The binder covers a patch formed mainly by two helices and a loop on its target, a DUF4406 domain-containing protein from Gordonia. Nonpolar side chains lie here alongside polar and charged ones.

Target sequence: MAAHRIYISGPMTGYPSFNFPAFEQAANMLRAIGYDVVSPHEFGEEGEGKSWADYLREDLIAMLDGCTAVATLTGWEESRGAQLEVHVASALEMRVERLEWWAAQPVFGSAV

The starting design, a 75-residue minibinder: SEVERQIDETADRIRALYKKEYGRDFNYPVGTMEELIDFLEAAAATILSTDDPAFAEELFALFVELKRLAAEAAQ

This is the structural model for those sequences.
């Protein structure tokens, strides 16, 4: 079975610790199941004074550079950045589903 | 079938673990593949929402086993 490379989309701005614990938990779960995962909480070094738009550009570039699907975290509907990511992914006909949905799908094939 | 029996048994272990943790029933059936996927979704949501690491670890182990059985049943 072909595995998706899944981009994790969810709220960061306005959350304690930029919601990194939720992203980390999601990435750990999907990787333990066998998915290939790209999550913005793991992106590069801070310290350049980047704007919200700079981070959004980087996130979209990472999502579009080989991800085939999107897993959404709780609260994404209230996040402008996550909404834009989902909108772009949907327009490009990528599969967009809740994290729990991805976790629940039967994995056909070899050992996990 | 044996796979179906193992699914029922593993689901019952998840229900028992949930009941022990929360004092409430985990009211999700597993009689069809659609129901089994819904059951797995609810279990995943529970793992992601709990603040009890020992419970989460134990539930995740059962969750992974049930997913494996679901994949086998889907063949």
């Amino acid at each position: 079975m072909a595995a998706h490379r899944i981009y994790i989309s969810g709220p960061m701005t306005g959350y304690p610790s930029f919601n990194f614990p939720a992203f980390e938990q999601a990435a750990n779960m999907l990787r333990a199941i066998g998915y290939d995962v790209v999550s913005p909480h793991e992106f590069g070094e801070e310290g350049e004074g980047k704007s919200w738009a700079d981070y959004l550009r980087e996130d979209l570039i990472a999502m579009l550079d080989g991800c085939t699907a999107v897993a959404t975290l709780t609260g994404w509907e209230e996040s402008r950045g996550a909404q834009l990511e989902v909108h772009v992914a949907s327009a490009l006909e990528m599969r967009v589903e809740r994290l729990e949905w991805w976790a629940a799908q039967p994995v056909f094939g070899s050992a996990v | 079938s044996e796979v179906e029996r193992q699914i029922d048994e593993t689901a019952d272990r998840i229900r028992a673990l949930y009941k022990k943790e929360y004092g409430r029933d985990f009211n999700y059936p597993v009689g069809t593949m659609e129901e089994l996927i819904d059951f797995l979704e609810a279990a995943a949501a529970t793992i992601l929402s709990t603040d009890d690491p020992a419970f989460a670890e134990e539930l995740f182990a059962l969750f992974v086993e049930l997913k494996r059985l679901a994949a086998e049943a889907a063949q």

On the target, one helix presents Gln25, Met29, Ala32 and Ile33, and the other Leu99, Glu100, Trp101, Ala103 and Ala104. Arg98 sits on a strand, and Gln105 and Pro106 in the loop. The binder meets them with its second and third helices.

All structures and binding effects here are computed, not measured. Each step alters the working design, the best binder so far, and is judged against it.

## Step 1: Position 48

Q: Leu48, on the binder's second helix, rests against target Gln25, Met29, Leu99 and Glu100. True or false: histidine in place of Leu48 makes a weaker predicted binder?

A: True, it is predicted to be much weaker, and no reliable bound arrangement emerges. A polar ring probably suits the greasy surface of target Met29 and Leu99 poorly. Leucine stays.

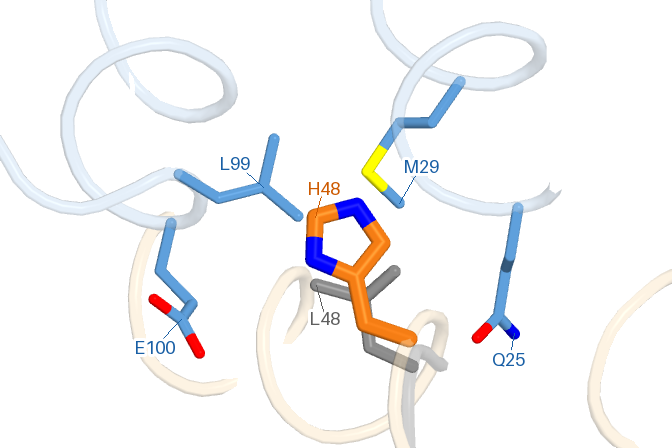
Histidine (orange) in place of Leu48 (gray), overlaid on the earlier pose, with target Gln25, Met29, Leu99 and Glu100 (blue). Here and below, any dashes link polar atoms that lie close in one sampled model; the text follows the consensus of the predictions, so the two can differ.

## Step 2: Position 64

Q: Val64, on the binder's third helix, has no consistent target contact. Does phenylalanine in place of Val64 reduce predicted binding?

A: No, predicted binding increases. The ring meets target Phe108, apparently spanning a gap too wide for valine. Phe64 joins the working design.

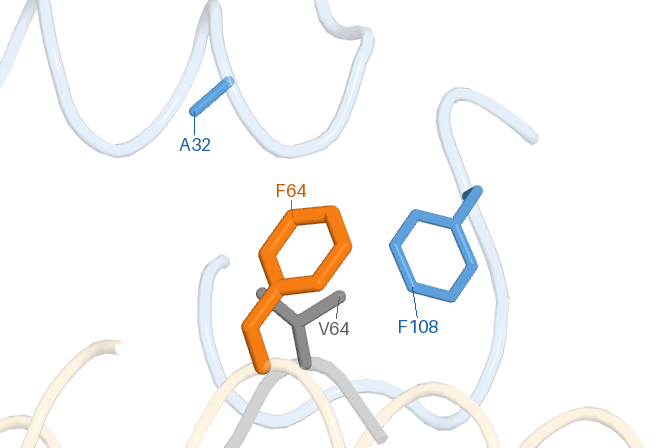
Phenylalanine in place of Val64, with target Ala32 and Phe108.

## Step 3: Position 63

Q: The binder's neighbouring Phe63 lies against target Ala103. What is the impact of glycine in place of Phe63 on modelled binding strength?

A: Modelled strength drops sharply, and the binder cannot be placed reliably. Glycine removes the side chain and may also loosen the helix, so it is set aside.

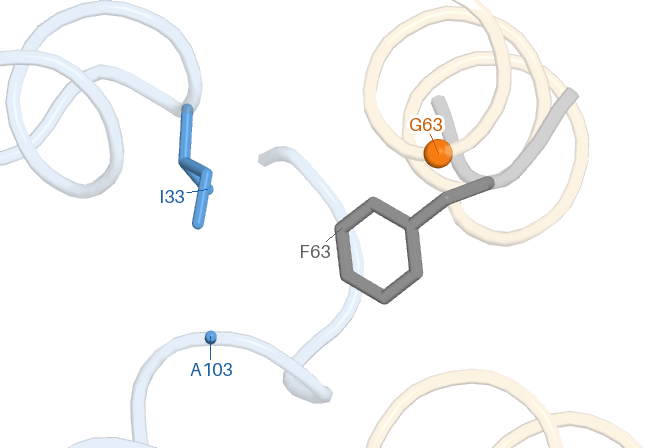
Glycine in place of Phe63, with target Ile33 and Ala103.

## Step 4: Position 63

Q: If we put leucine in place of Phe63, which covers target Ala103, do we lose predicted affinity?

A: Yes, predicted affinity falls steeply, leaving the complex uncertain. Leucine is nonpolar and suits helices, so the ring's size or flat shape probably matters. Phenylalanine remains.

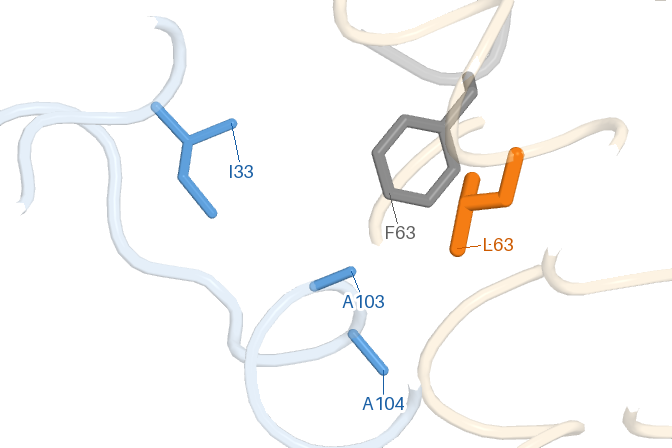
Leucine in place of Phe63, with target Ile33, Ala103 and Ala104.

## Step 5: Positions 41 and 63

Q: Glu41, on the binder's second helix, forms a salt bridge with target Arg98 and touches target Glu100. Binder Phe63 meets target Ala103. Does asparagine in place of Glu41, with tyrosine in place of Phe63, favour or disfavour predicted binding?

A: The pair strongly disfavours predicted binding, yields no dependable structure and is dropped. Losing the charge pair or burying a hydroxyl could each be responsible.

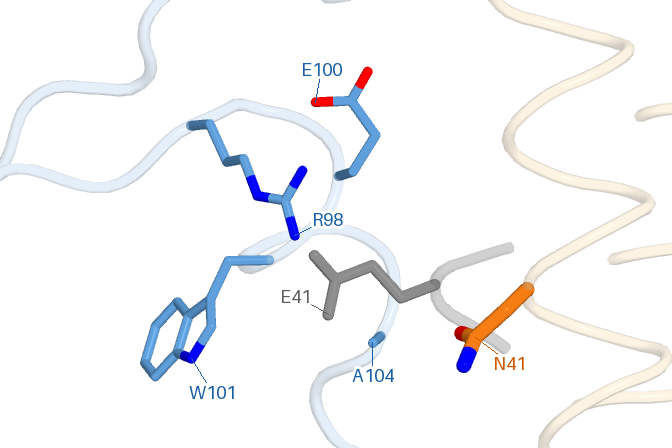
Asparagine in place of Glu41, with target Arg98, Glu100 and Trp101.

## Step 6: Position 67

Q: Lys67, on the binder's third helix, touches target Ile33 and Phe108 and hydrogen-bonds to the target backbone at Ala103, Gln105 and Val107. Any predicted binding penalty from tyrosine in place of Lys67?

A: Yes, a large predicted penalty, with no convincing placement. A rigid phenol probably cannot mimic lysine's amino group, which can donate several hydrogen bonds. Lysine is kept.

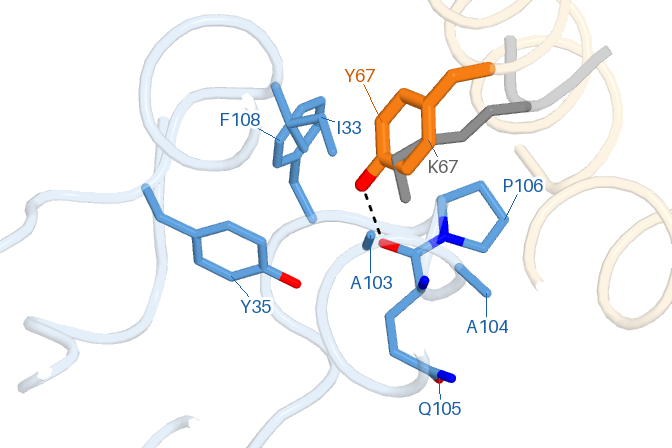
Tyrosine in place of Lys67, with target Ile33, Ala103, Gln105 and Phe108.

## Step 7: Position 63

Q: True or false: lysine in place of Phe63, the ring against target Ala103, weakens predicted binding?

A: True, predicted binding is far weaker and the binder's position is unresolved. Burying a charge against this nonpolar spot is probably costly. The substitution is discarded.

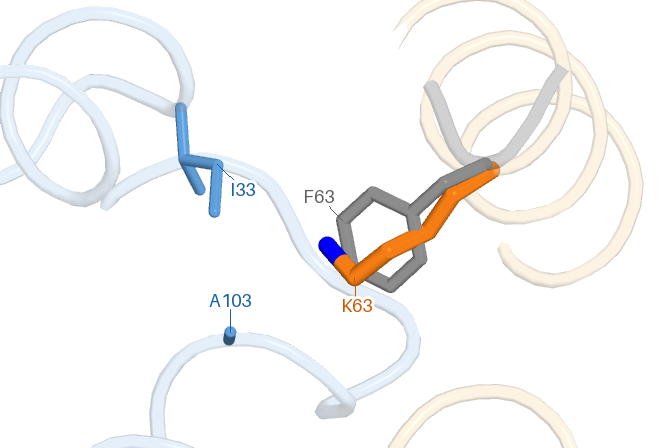
Lysine in place of Phe63, overlaid on the earlier pose, with target Ile33 and Ala103.

## Step 8: Position 37

Q: Ile37, on the binder's second helix, leans on target Pro106. Does alanine in place of Ile37 reduce computed binding?

A: Yes, computed binding is greatly reduced, without a trustworthy pose. A methyl group is probably too short to cover the proline ring. Isoleucine stays.

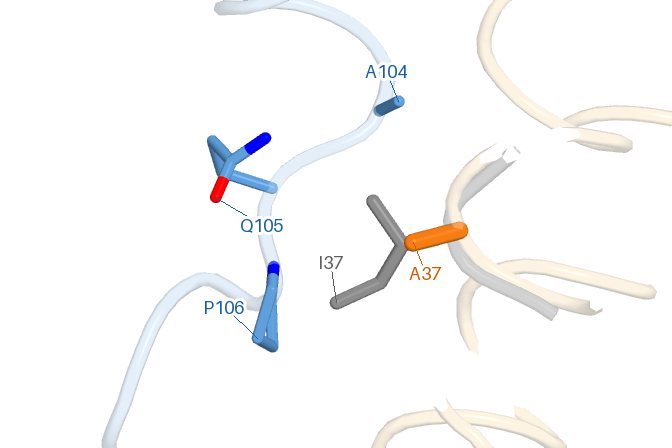
Alanine in place of Ile37, with target Ala104, Gln105 and Pro106.

## Step 9: Position 41

Q: Binder Glu41 pairs with target Arg98 and lies against target Glu100. How does phenylalanine in place of Glu41 affect predicted binding strength?

A: Predicted strength decreases greatly. The ring touches target Glu100 and Trp101, but the salt bridge is gone. Binder Phe64 and Lys67 both lose target Phe108, and the lysine loses its bond to target Val107 while gaining packing against target Ala103. The new packing apparently cannot repay these losses, so glutamate remains.

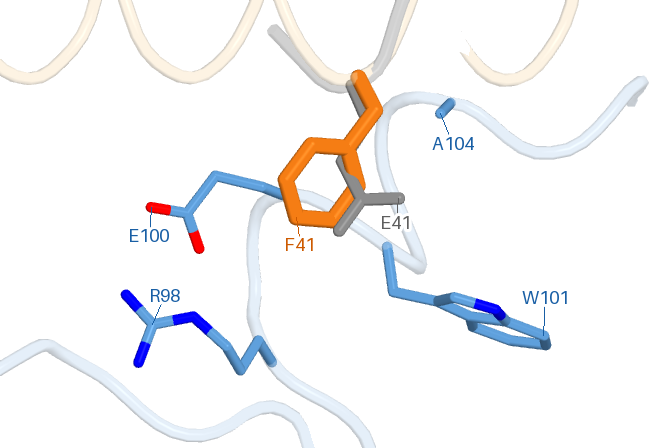
Phenylalanine in place of Glu41, with target Arg98, Glu100 and Trp101.

## Step 10: Positions 37 and 70

Q: Binder Ile37 sits against target Pro106, which Ala70 on the binder's third helix only grazes. With serine in place of Ile37 and glycine in place of Ala70, do we lose predicted affinity?

A: Yes, predicted affinity falls. Ser37 just brushes target Ala104, Gly70 has no lasting contact, and binder Phe64 loses target Phe108. Reduced cover of the target loop or a floppier binder helix could explain it. Neither substitution is kept.

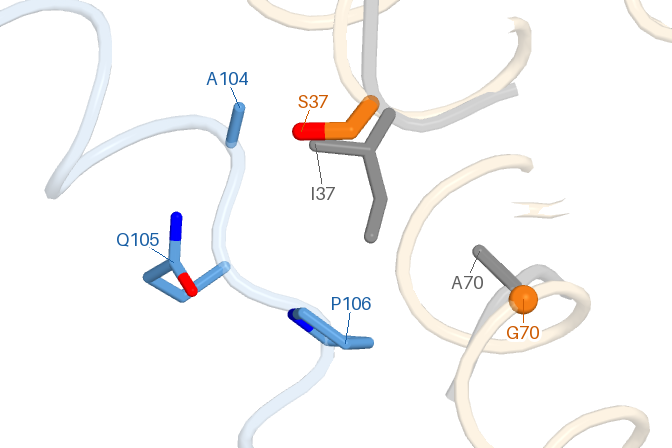
Serine in place of Ile37 and glycine in place of Ala70, with target Ala104 and Pro106.

## Step 11: Position 67

Q: Binder Lys67 bonds to the target backbone and touches target Ile33 and Phe108. Does tryptophan in place of Lys67 favour or disfavour modelled binding?

A: It heavily disfavours modelled binding, giving no credible complex, and is dropped. Like tyrosine, it may be too bulky to fit beside the target loop.

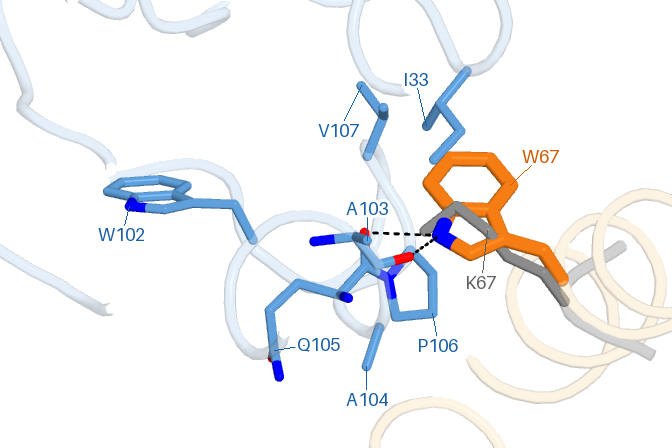
Tryptophan in place of Lys67, with target Ile33, Ala103, Gln105 and Val107.

## Step 12: Positions 40 and 48

Q: On the binder's second helix, Leu40 meets target Ala104, and Leu48 meets target Gln25, Met29, Leu99 and Glu100. Any predicted penalty from valine in place of Leu40 plus isoleucine in place of Leu48?

A: Yes, a severe predicted penalty, and the docking is uncertain. Both replacements branch close to the backbone, which may disturb packing or the helix, though their effects cannot be separated. Both leucines stay.

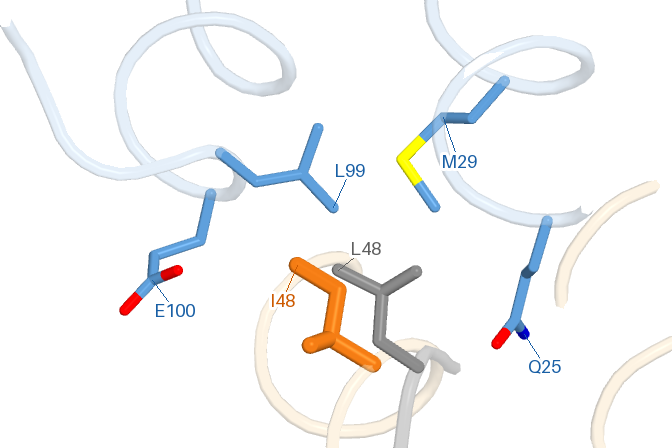
Isoleucine in place of Leu48, with target Gln25, Met29, Leu99 and Glu100.

## Step 13: Positions 56 and 67

Q: Ala56, on the binder's third helix, has no regular target partner, while binder Lys67 contacts the target's Ile33, Phe108 and backbone. True or false: arginine in place of Ala56 plus histidine in place of Lys67 makes a weaker predicted binder?

A: False, it is predicted to be stronger. Arg56 reaches target Gln25. His67 keeps target Ile33 and the backbone bonds to target Ala103 and Gln105, but not Val107. Binder Phe63 gains target Ile33, and binder Phe64 trades target Phe108 for Ala32. The longer arginine, the compact histidine or this repacking may account for the gain. Both substitutions enter the working design.

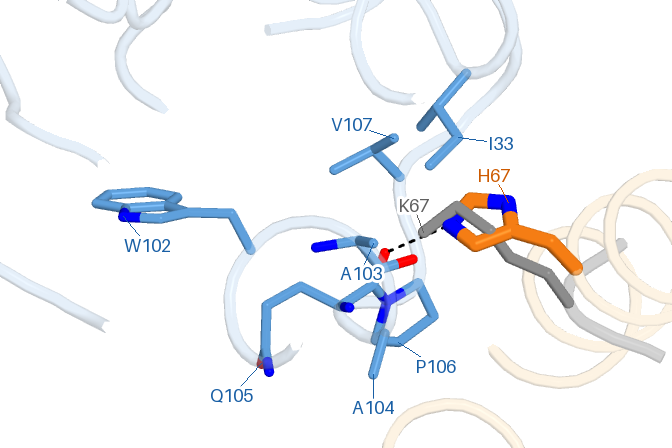
Histidine in place of Lys67, with target Ile33, Ala103 and Gln105.

## Step 14: Position 67

Q: Binder His67 touches target Ile33 and bonds to the target backbone at Ala103 and Gln105. Does asparagine in place of His67 reduce predicted binding?

A: Yes, predicted binding falls sharply. Of those contacts, only the bond to target Ala103 survives, although binder Ala71 gains target Pro106. Asparagine seems too small to bridge the target's helix and loop. Histidine stays.

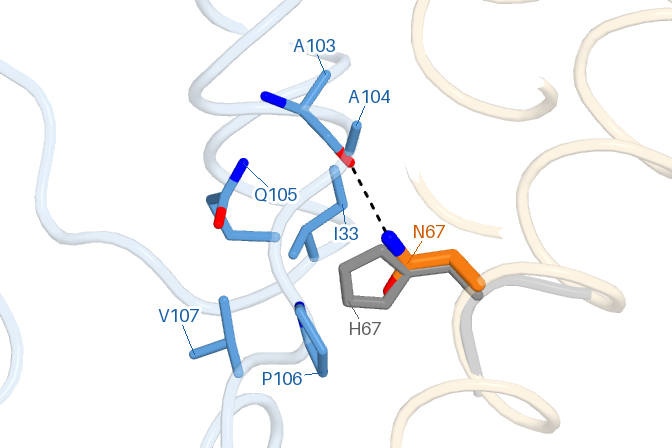
Asparagine in place of His67, with target Ile33, Ala103 and Gln105.

## Step 15: Position 63

Q: Binder Phe63 now rests on target Ile33 and Ala103. What does tryptophan in place of Phe63 do to computed binding strength?

A: Computed strength increases. Trp63 keeps both partners and adds target Met29. Binder Ile47, Leu48 and Phe64 gain target Gln25, Ala26 and Ile33 respectively, though binder His67 loses its bond to target Ala103. The larger ring probably fills the nonpolar space between the target helices better, and it is carried forward.

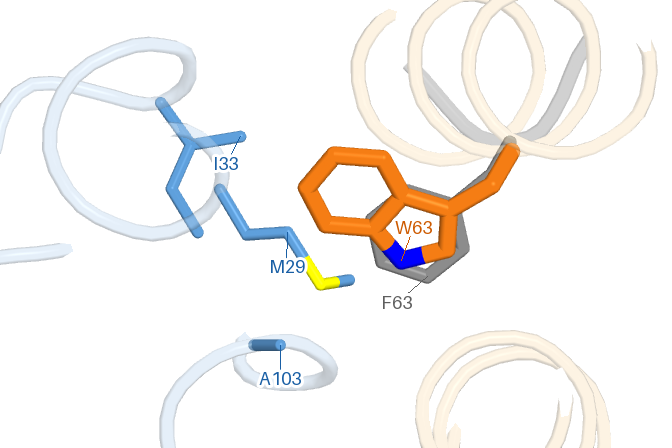
Tryptophan in place of Phe63, with target Met29, Ile33 and Ala103.

## Step 16: Positions 56 and 70

Q: Binder Arg56 lies against target Gln25, and binder Ala70 skims target Pro106. With phenylalanine in place of Arg56 and tyrosine in place of Ala70, do we lose predicted affinity?

A: Yes, predicted affinity plunges, and no clear binding mode is found. Either ring might crowd its edge of the interface, but there are no contacts to confirm this. Both are dropped.

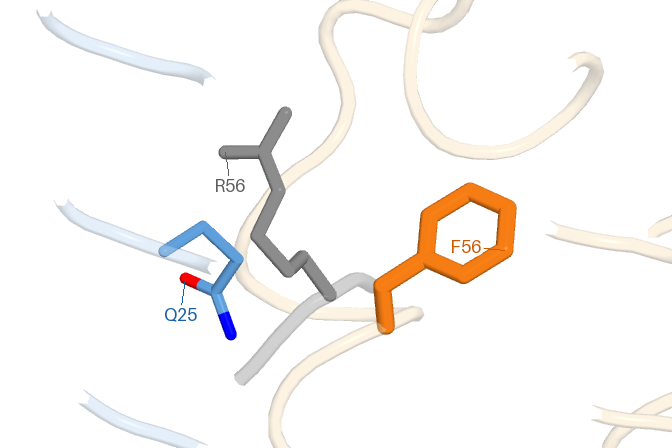
Phenylalanine in place of Arg56, overlaid on the earlier pose, with target Gln25.

## Step 17: Position 56

Q: Does glutamate in place of Arg56, which touches target Gln25, favour or disfavour predicted binding?

A: It disfavours predicted binding. Glu56 hydrogen-bonds to target Gln25 and binder His67 regains its bond to target Ala103, while binder Phe64 loses target Ile33. These contacts do not clearly explain the decline, though the charge reversal may contribute. Arginine stays.

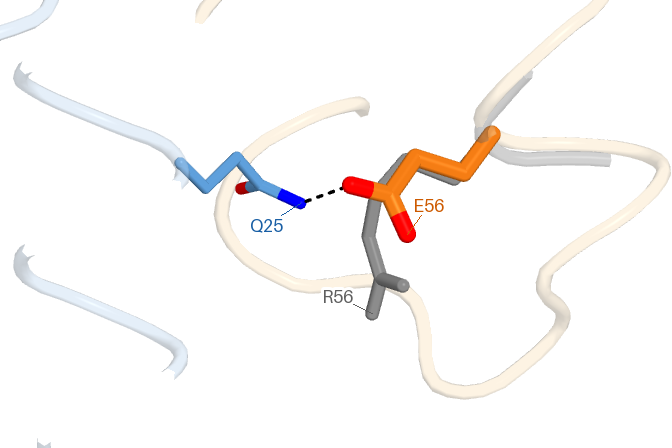
Glutamate in place of Arg56, with target Gln25.

## What this target wants

The best design comes from step 15 and is predicted to bind far better than the start, with a confidently modelled interface. It carries arginine in place of Ala56, tryptophan in place of Phe63, phenylalanine in place of Val64 and histidine in place of Lys67.

Final sequence: SEVERQIDETADRIRALYKKEYGRDFNYPVGTMEELIDFLEAAAATILSTDDPAFREELFALWFELHRLAAEAAQ

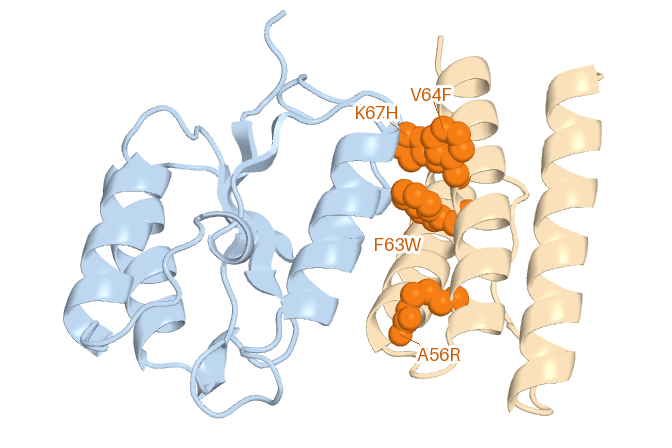
The final complex, with the target pale blue, the binder pale orange and side chains that differ from the start as orange spheres.

The predictions favour broad nonpolar cover of target Met29, Ala32, Ile33 and Ala103, supplied by binder Leu48, Trp63 and Phe64, with the untested Ile47 and Phe60 alongside. Around that centre, they favour binder Ile37 against target Pro106 and a negative charge at binder position 41 for target Arg98. Binder position 67 does best with a hydrogen-bond donor that reaches both target Ile33 and the loop backbone, as lysine and histidine do. Arginine is preferred to glutamate at binder position 56.

In the binder, the predictions argue against small, aliphatic or charged residues at 63, bulky rings or asparagine at 67, histidine at 48, a shortened side chain at 37, and trading the salt bridge at 41 for a ring. Binder Leu40 and Ala70 change only in pairs, so the case for keeping them is less certain.